Scientist: The target is an EthD domain-containing protein from Actinomycetes. The site combines helices and strands, with a largely hydrophobic interior and charged residues around it.

Target sequence: MIKIVSLMSRRPGLTMDEFIAYYEEKHVPLVSRLLPFYSDYRRNFAVEGTEHRTGHMAPGRATERLFDVMTELTYESEEMYRKTVDALAGKEIGRIIAEDEARFLDRSSIRTYIVNERR

Starting nanobody: EVQLVESGGGLVQPGGSLTLSCAASGFSIRFISMAWYRQAPGKKRELVAGVLYDGETDYMDSVKGRFTISRDNAKNSVYLQMNSLRAEDTAVYYCAADLQSALIPRRRYWGQGTLVTVSS

Computed backbone of the complex, before any changes:
Amino acid sequence: MIKIVSLMSRRPGLTMDEFIAYYEEKHVPLVSRLLPFYSDYRRNFAVEGTEHRTGHMAPGRATERLFDVMTELTYESEEMYRKTVDALAGKEIGRIIAEDEARFLDRSSIRTYIVNERR
Amino acid sequence: EVQLVESGGGLVQPGGSLTLSCAASGFSIRFISMAWYRQAPGKKRELVAGVLYDGETDYMDSVKGRFTISRDNAKNSVYLQMNSLRAEDTAVYYCAADLQSALIPRRRYWGQGTLVTVSS
Repeated sequence: MIKIVSLMSRRPGLTMDEFIAYYEEKHVPLVSRLLPFYSDYRRNFAVEGTEHRTGHMAPGRATERLFDVMTELTYESEEMYRKTVDALAGKEIGRIIAEDEARFLDRSSIRTYIVNERR
Repeated sequence: EVQLVESGGGLVQPGGSLTLSCAASGFSIRFISMAWYRQAPGKKRELVAGVLYDGETDYMDSVKGRFTISRDNAKNSVYLQMNSLRAEDTAVYYCAADLQSALIPRRRYWGQGTLVTVSS
């Protein structure tokens, strides 16, 4: 089992509502159709106003959210993960996904990691 | 298969100019950040210039004002215009592509390099 976490910001000019709508209604179905190798696919949208900005702030405290969404993907096996990697490195599926990401994500903001999940 | 092929290297006098080209195949560079790196003998590979998919550029300090990176998405190619060349610019120059997605970690691909020699 391989777990991926992606931290991303929305494309400049989108509201959070527009971003969520596109991601859930357009991008998720596209990913599910073209890259059906995941066993779990979760999108965690940052809630407005949950980052700290209080009256007793230390110098240098962040006042701006670092991401708009944290996405989790789980691949059941290394084979399923490798199928996804190969498809995205390919000319057709890779282009389609990258073009669609550019419609709602700031692609320069994407930070994706393999993670070890603990519970 | 992802491939990057550099060309345009050669021998040039100090103060001269060269244009390096990097042709990509097996993938589209349109939504990919591209870069030029260089490696002189006995030294580590260092970033020379980068261009984001949206056209934003960045340069190492020693080449600012002398080198210009550009991309041509229609030709699936990236270029490095090198002007006012100096002996210290002598290196093998490598094209790099950073394939990044929300679905997998970033993967970097390298070309095989093209030699630039600046000597009198």

Colleague: All structures and binding outcomes here are computed predictions, not measurements. Numbering is sequential along each chain. Every step mutates the parent, the best nanobody so far.

Scientist: First comes G26V+F31W+Y109I. Gly26 hydrogen-bonds to target Lys91, Phe31 lies against target Ala98, Glu99 and Ala102, and Tyr109 grazes target Ala89. What happens?

Colleague: The set is predicted to be neutral, so the parent stays. Trp31 reproduces the phenylalanine's contacts, suggesting that the larger ring adds little.

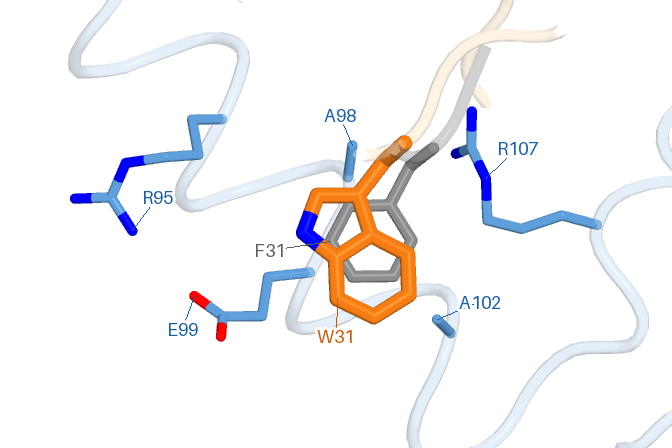
F31W (old side chain gray, new orange) beside target Ala98, Glu99 and Ala102 (blue). Each close-up shows one of several predicted models, with close polar atoms joined by dashes; the discussion ignores those that don't recur across predictions.

Scientist: And S28A+E56R+Q100R? Of these, only Gln100 has a steady contact, a backbone hydrogen bond to target Arg107.

Colleague: This is predicted to improve binding and becomes the parent. Arg56 forms a salt bridge with target Asp106 and a hydrogen bond with target Ser108. Arg100 adds one to target Ile110's backbone, though it nears the like-charged target Arg111. The new polar contacts may help, but no mutation is isolated.

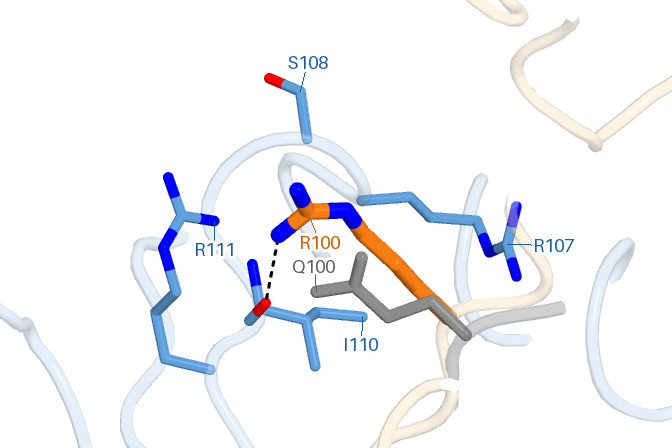
Q100R with target Arg107, Ile110 and Arg111.

Scientist: What about I104E+R107H+Y109G? Ile104 nestles against target Tyr81, Val85 and Leu88, nanobody Arg107 brushes that valine, and Tyr109 has no steady partner.

Colleague: The predicted effect is strongly negative. No reliable pose emerges, so I can only infer that a carboxylate suits this hydrophobic patch poorly.

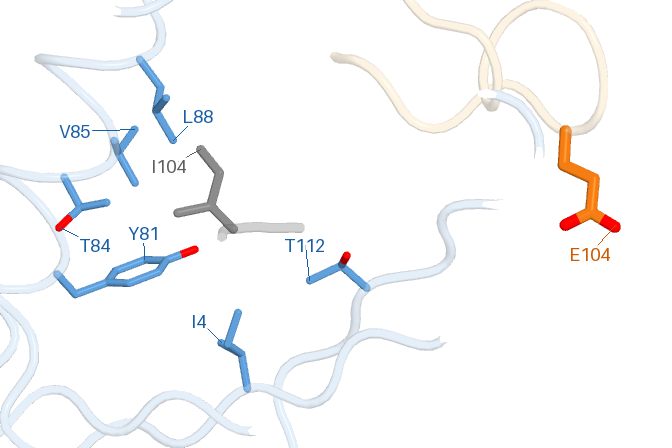
I104E overlaid on the parent's pose, with target Tyr81, Val85 and Leu88.

Scientist: Next is F27D+F31R+P105T. Phe27 grazes target Lys91, Phe31 rests on the target's Ala98 helix, and Pro105 meets target Tyr81, Thr112 and Ile114.

Colleague: It is predicted to impair binding, although Arg31 hydrogen-bonds to the target backbone from Leu88 to Gly90, and Thr105 to target Tyr81. Those bonds may not repay the lost aromatic packing and proline rigidity.

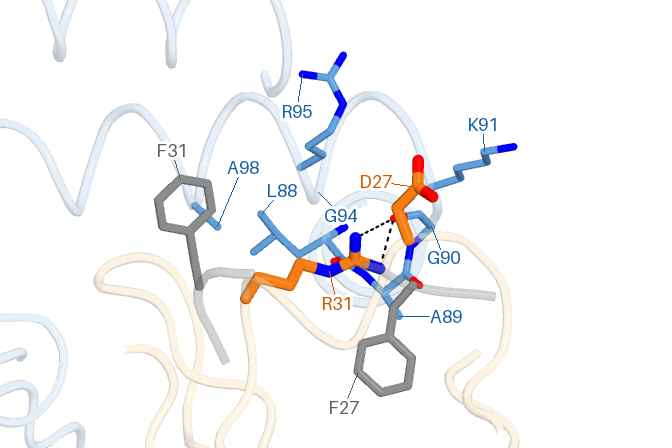
F31R+F27D with target Leu88, Lys91 and Ala98.

Scientist: How does S33D+Y53E+R107V fare? Ser33 has no steady contact, Tyr53 lies against target Arg107 and bonds to its backbone, and the nanobody's own Arg107 skims target Val85.

Colleague: It is predicted to be beneficial and is carried forward. Glu53 forms a salt bridge with target Arg107, and nanobody Leu99 settles against target Leu88 and Ala89, though Arg56 loses its bridge. The new charge pair plausibly contributes.

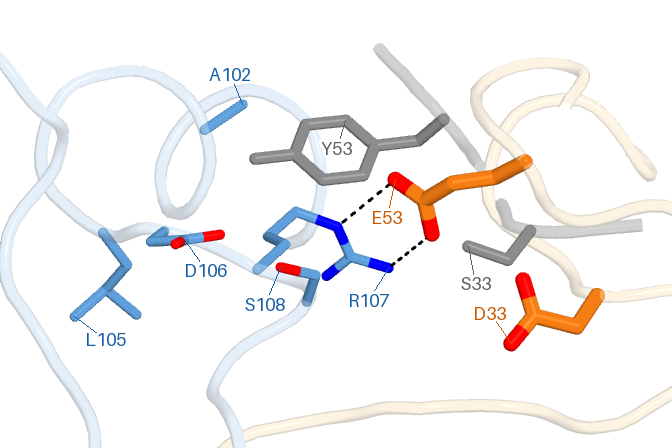
Y53E+S33D with target Asp106, Arg107 and Ser108.

Scientist: Then F27G+R30S+R56H? Phe27 brushes target Ala89 and Lys91, Arg30 has no steady partner, and Arg56 grazes target Ser108.

Colleague: The prediction is neutral, and the parent stays. The replacements also make little contact, so these side chains seem peripheral.

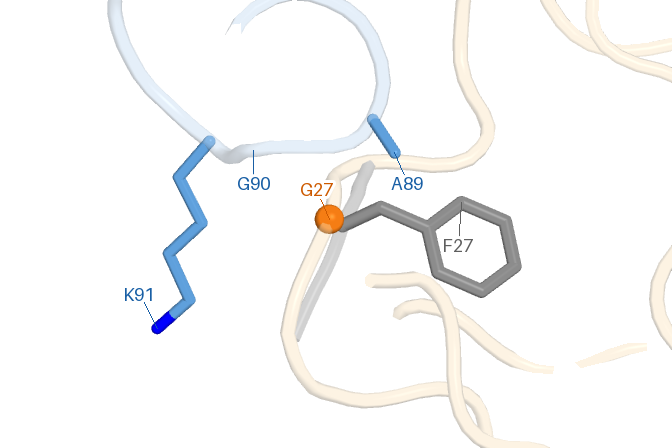
F27G near target Ala89, Gly90 and Lys91.

Scientist: What does L103M do? Leu103 sits among target Val31, Leu73 and Leu88, its backbone bonded to target Tyr75.

Colleague: Predicted binding is about unchanged, so leucine remains. Methionine keeps the bond and trades target Leu88 for Leu35, apparently fitting as a similarly sized hydrophobic residue.

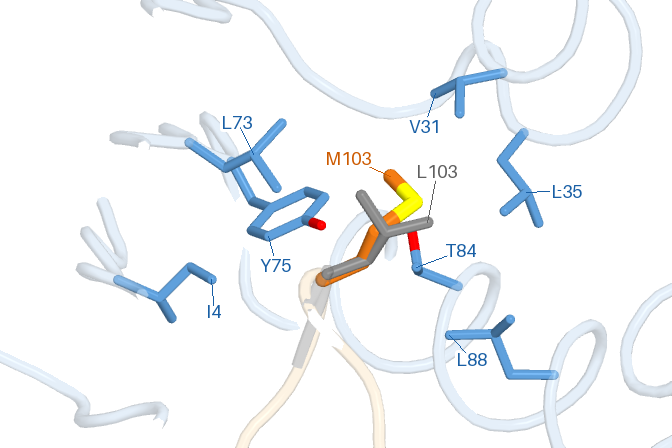
L103M among target Val31, Leu35, Leu73 and Leu88.

Scientist: And G26M? Gly26 now only skims target Ala89, Gly90 and Lys91.

Colleague: This too is predicted to be neutral and is not kept. Met26 bonds to target Lys91 backbone to backbone, which requires no side chain.

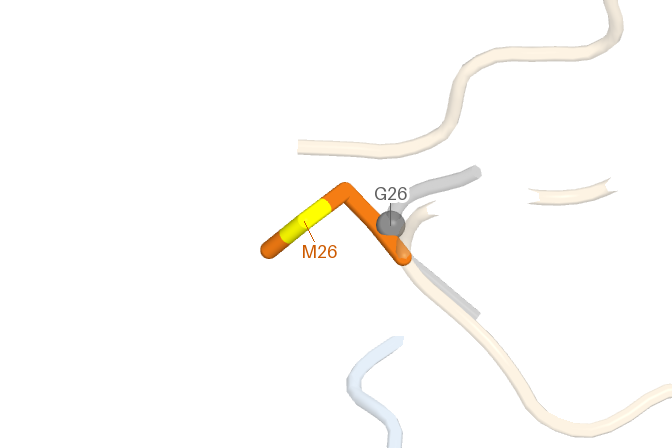
G26M, with no target residue close enough to draw.

Scientist: Now I104S. Ile104 contacts target Tyr81, Thr84, Val85 and Leu88.

Colleague: It is predicted to be strongly deleterious. Serine scarcely reaches the patch, and neighbouring Leu103 loses its bond to target Tyr75. A small polar group probably leaves this hydrophobic space unfilled.

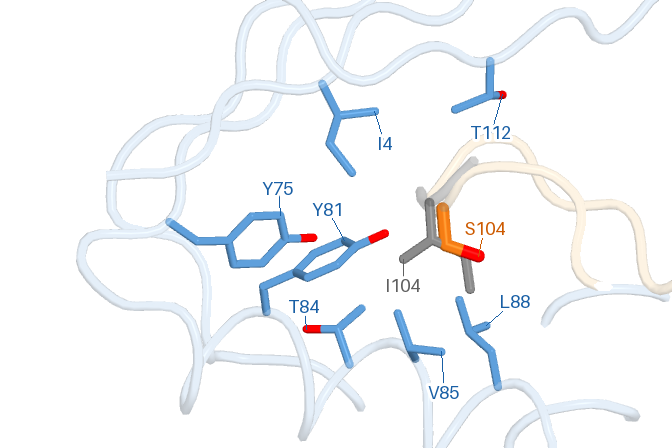
I104S with target Tyr81, Thr84, Val85 and Leu88.

Scientist: What of R100D+L103V+I104L? Arg100 leans on target Ile110, Leu103 on target Val31, Leu73 and Leu88, and Ile104 on its helical patch.

Colleague: The combination is predicted to impair binding severely. Asp100 loses target Ile110 and Val103 loses target Val31, while Leu104 keeps isoleucine's partners. Lost packing or the new charge could be responsible.

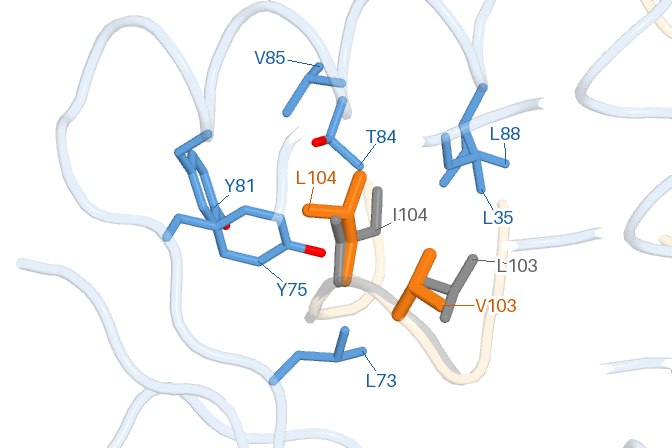
L103V+I104L with target Leu73, Tyr81, Val85 and Leu88.

Scientist: Consider G26Q+E53R+I104V. Gly26 makes only glancing contacts, Glu53 pairs with target Arg107, and Ile104 occupies the same patch.

Colleague: A large negative effect is predicted. Arg53 faces target Arg107, replacing attraction with likely repulsion, and Phe31 loses its backbone bond to that arginine. Val104 keeps the same partners, but its smaller size may also matter.

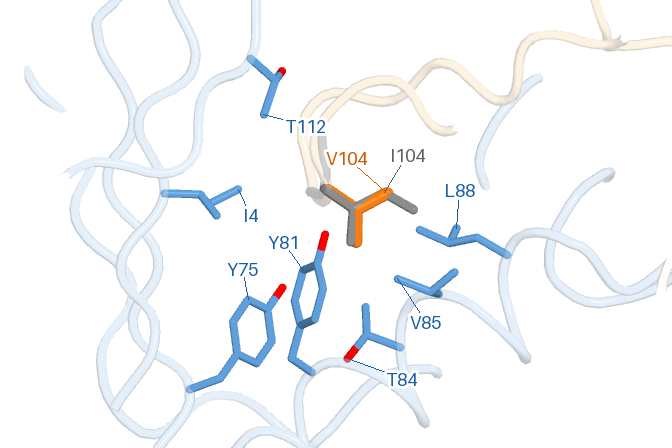
I104V with target Tyr81, Thr84, Val85 and Leu88.

Scientist: What about R100S alone, where Arg100 leans on target Ile110?

Colleague: The predicted effect is neutral, leaving the parent in place. Ser100 bonds through its backbone to target Arg107, so the long side chain seems dispensable.

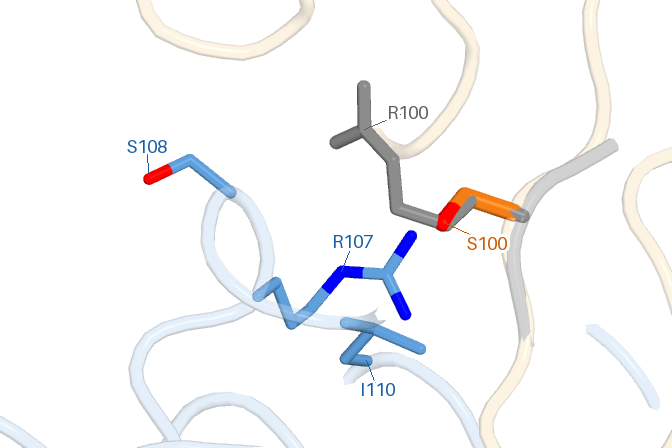
R100S near target Arg107, Ser108 and Ile110.

Scientist: And I104W, where isoleucine meets target Tyr81, Thr84, Val85 and Leu88?

Colleague: That is predicted to impair binding greatly. Tryptophan retains only the valine and leucine contacts, and nanobody Leu99 loses target Leu88. The patch appears to select for shape as well as hydrophobicity.

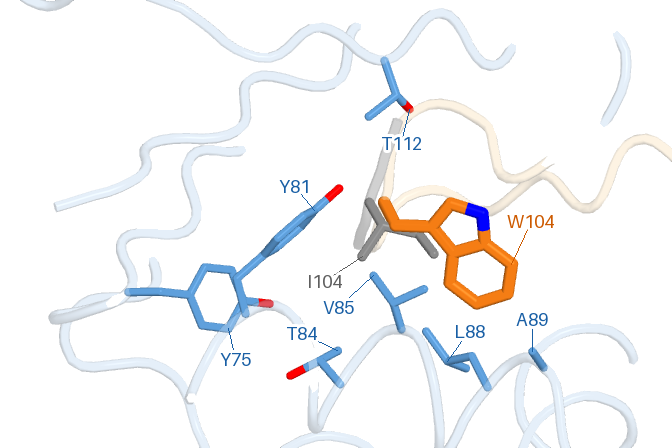
I104W with target Tyr81, Val85 and Leu88.

Scientist: Next, E53F+R100Q+V107R. Glu53 bridges to target Arg107, Arg100 contacts target Ile110, and Val107 grazes target Val85.

Colleague: The set is predicted to be deleterious. Phe53 lies against the arginine but cannot pair with its charge. Since the other two positions keep their partners, the missing salt bridge is the likeliest cause.

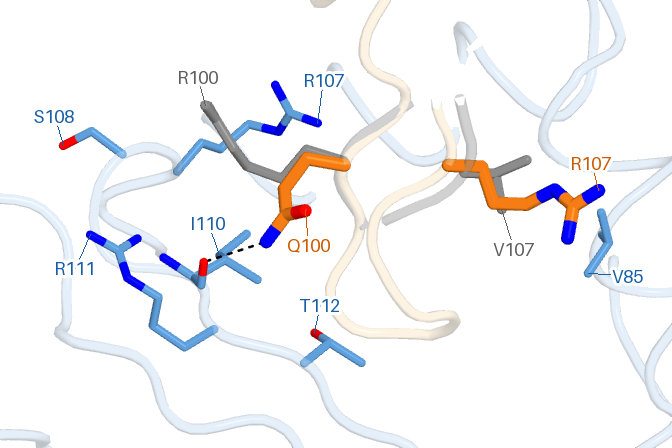
R100Q+V107R with target Val85, Arg107 and Ile110.

Scientist: How about A102F? Nanobody Ala102 touches target Met8, and its backbone bonds to target Ser6 and Glu101.

Colleague: The predicted effect is negative. The ring reaches further, to target residues including Tyr23, His27 and Tyr41, but the backbone bond to target Glu101 disappears, as does nanobody Ser101's to target Thr112. Extra bulk probably displaces the loop.

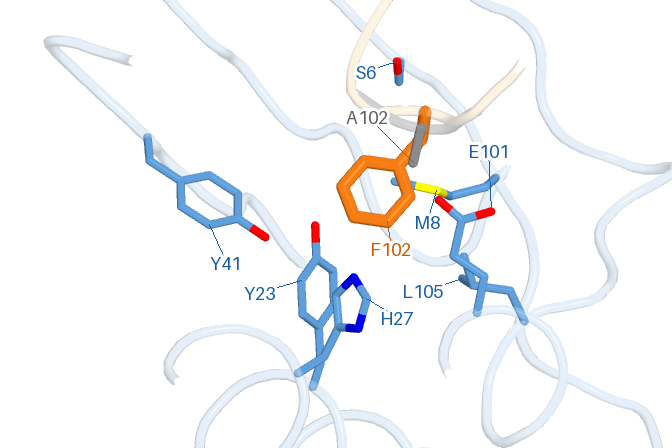
A102F among target Ser6, Met8, Tyr41 and Glu101.

Scientist: What happens with I29F? Ile29 has no steady target contact.

Colleague: The predicted effect is positive, making this the parent. Phe29 has no steady contact either, but elsewhere Ala28 meets target Arg95, Arg100 bonds to target Arg107's backbone, and Ser101 to target Glu101. The ring may reshape CDR1, though its own contacts offer no explanation.

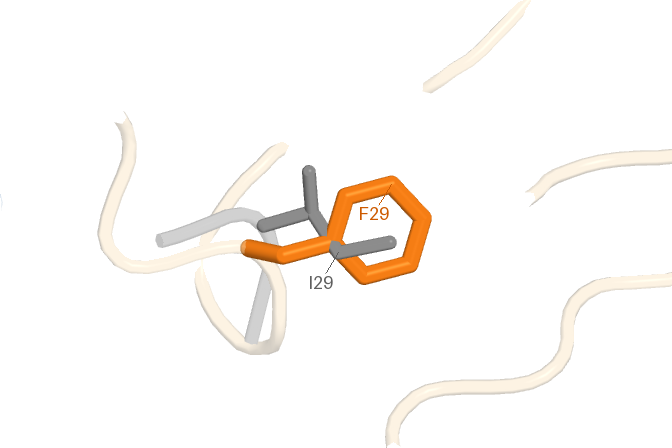
I29F, with no target residue near enough to show.

Scientist: And A28Q+E53W+R56Q? Ala28 rests on target Arg95, Glu53 pairs with target Arg107, and Arg56 brushes target Ser108.

Colleague: Together they are predicted to impair binding. Gln28 adds contact with target Gly94, while Trp53 merely lies against target Arg107. Losing the salt bridge may again contribute.

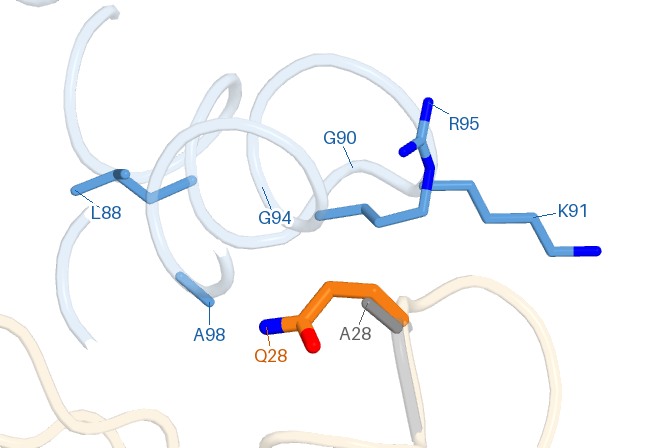
A28Q near target Lys91, Gly94 and Arg95.

Scientist: Which design comes out best?

Colleague: The one carrying S28A+I29F+S33D+Y53E+E56R+Q100R+R107V. It is predicted to bind far better than the start, with a confidently modelled interface.

Final sequence: EVQLVESGGGLVQPGGSLTLSCAASGFAFRFIDMAWYRQAPGKKRELVAGVLEDGRTDYMDSVKGRFTISRDNAKNSVYLQMNSLRAEDTAVYYCAADLRSALIPRVRYWGQGTLVTVSS

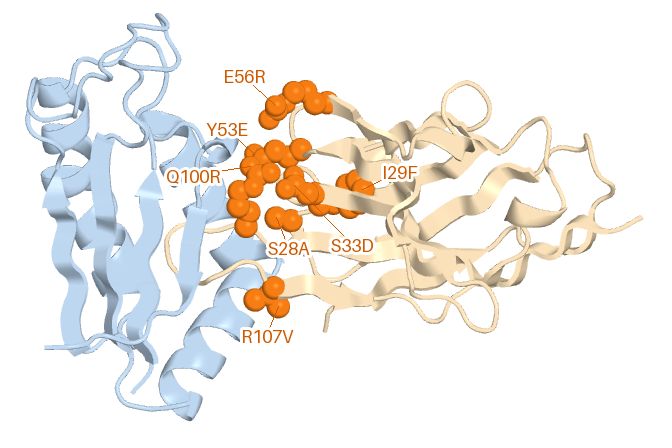
The final complex, target pale blue and nanobody pale orange, with side chains that differ from the start as orange spheres.

Scientist: So what does this target want from a binder?

Colleague: The predictions favor a closely fitting, hydrophobic CDR3. That means a small Ala102 that preserves the loop's backbone hydrogen bonds, leucine or methionine at 103, and especially Ile104 against target Tyr81, Thr84, Val85 and Leu88. They also favor Phe29 and, judging from combined mutations, an aromatic residue at 31, Pro105, and Glu53 opposite target Arg107. Nanobody positions 26, 56 and 100 seem more permissive. They disfavor polar or oversized residues at 104, bulk at 102, and positive or aromatic residues at 53, even when a variant gains other contacts.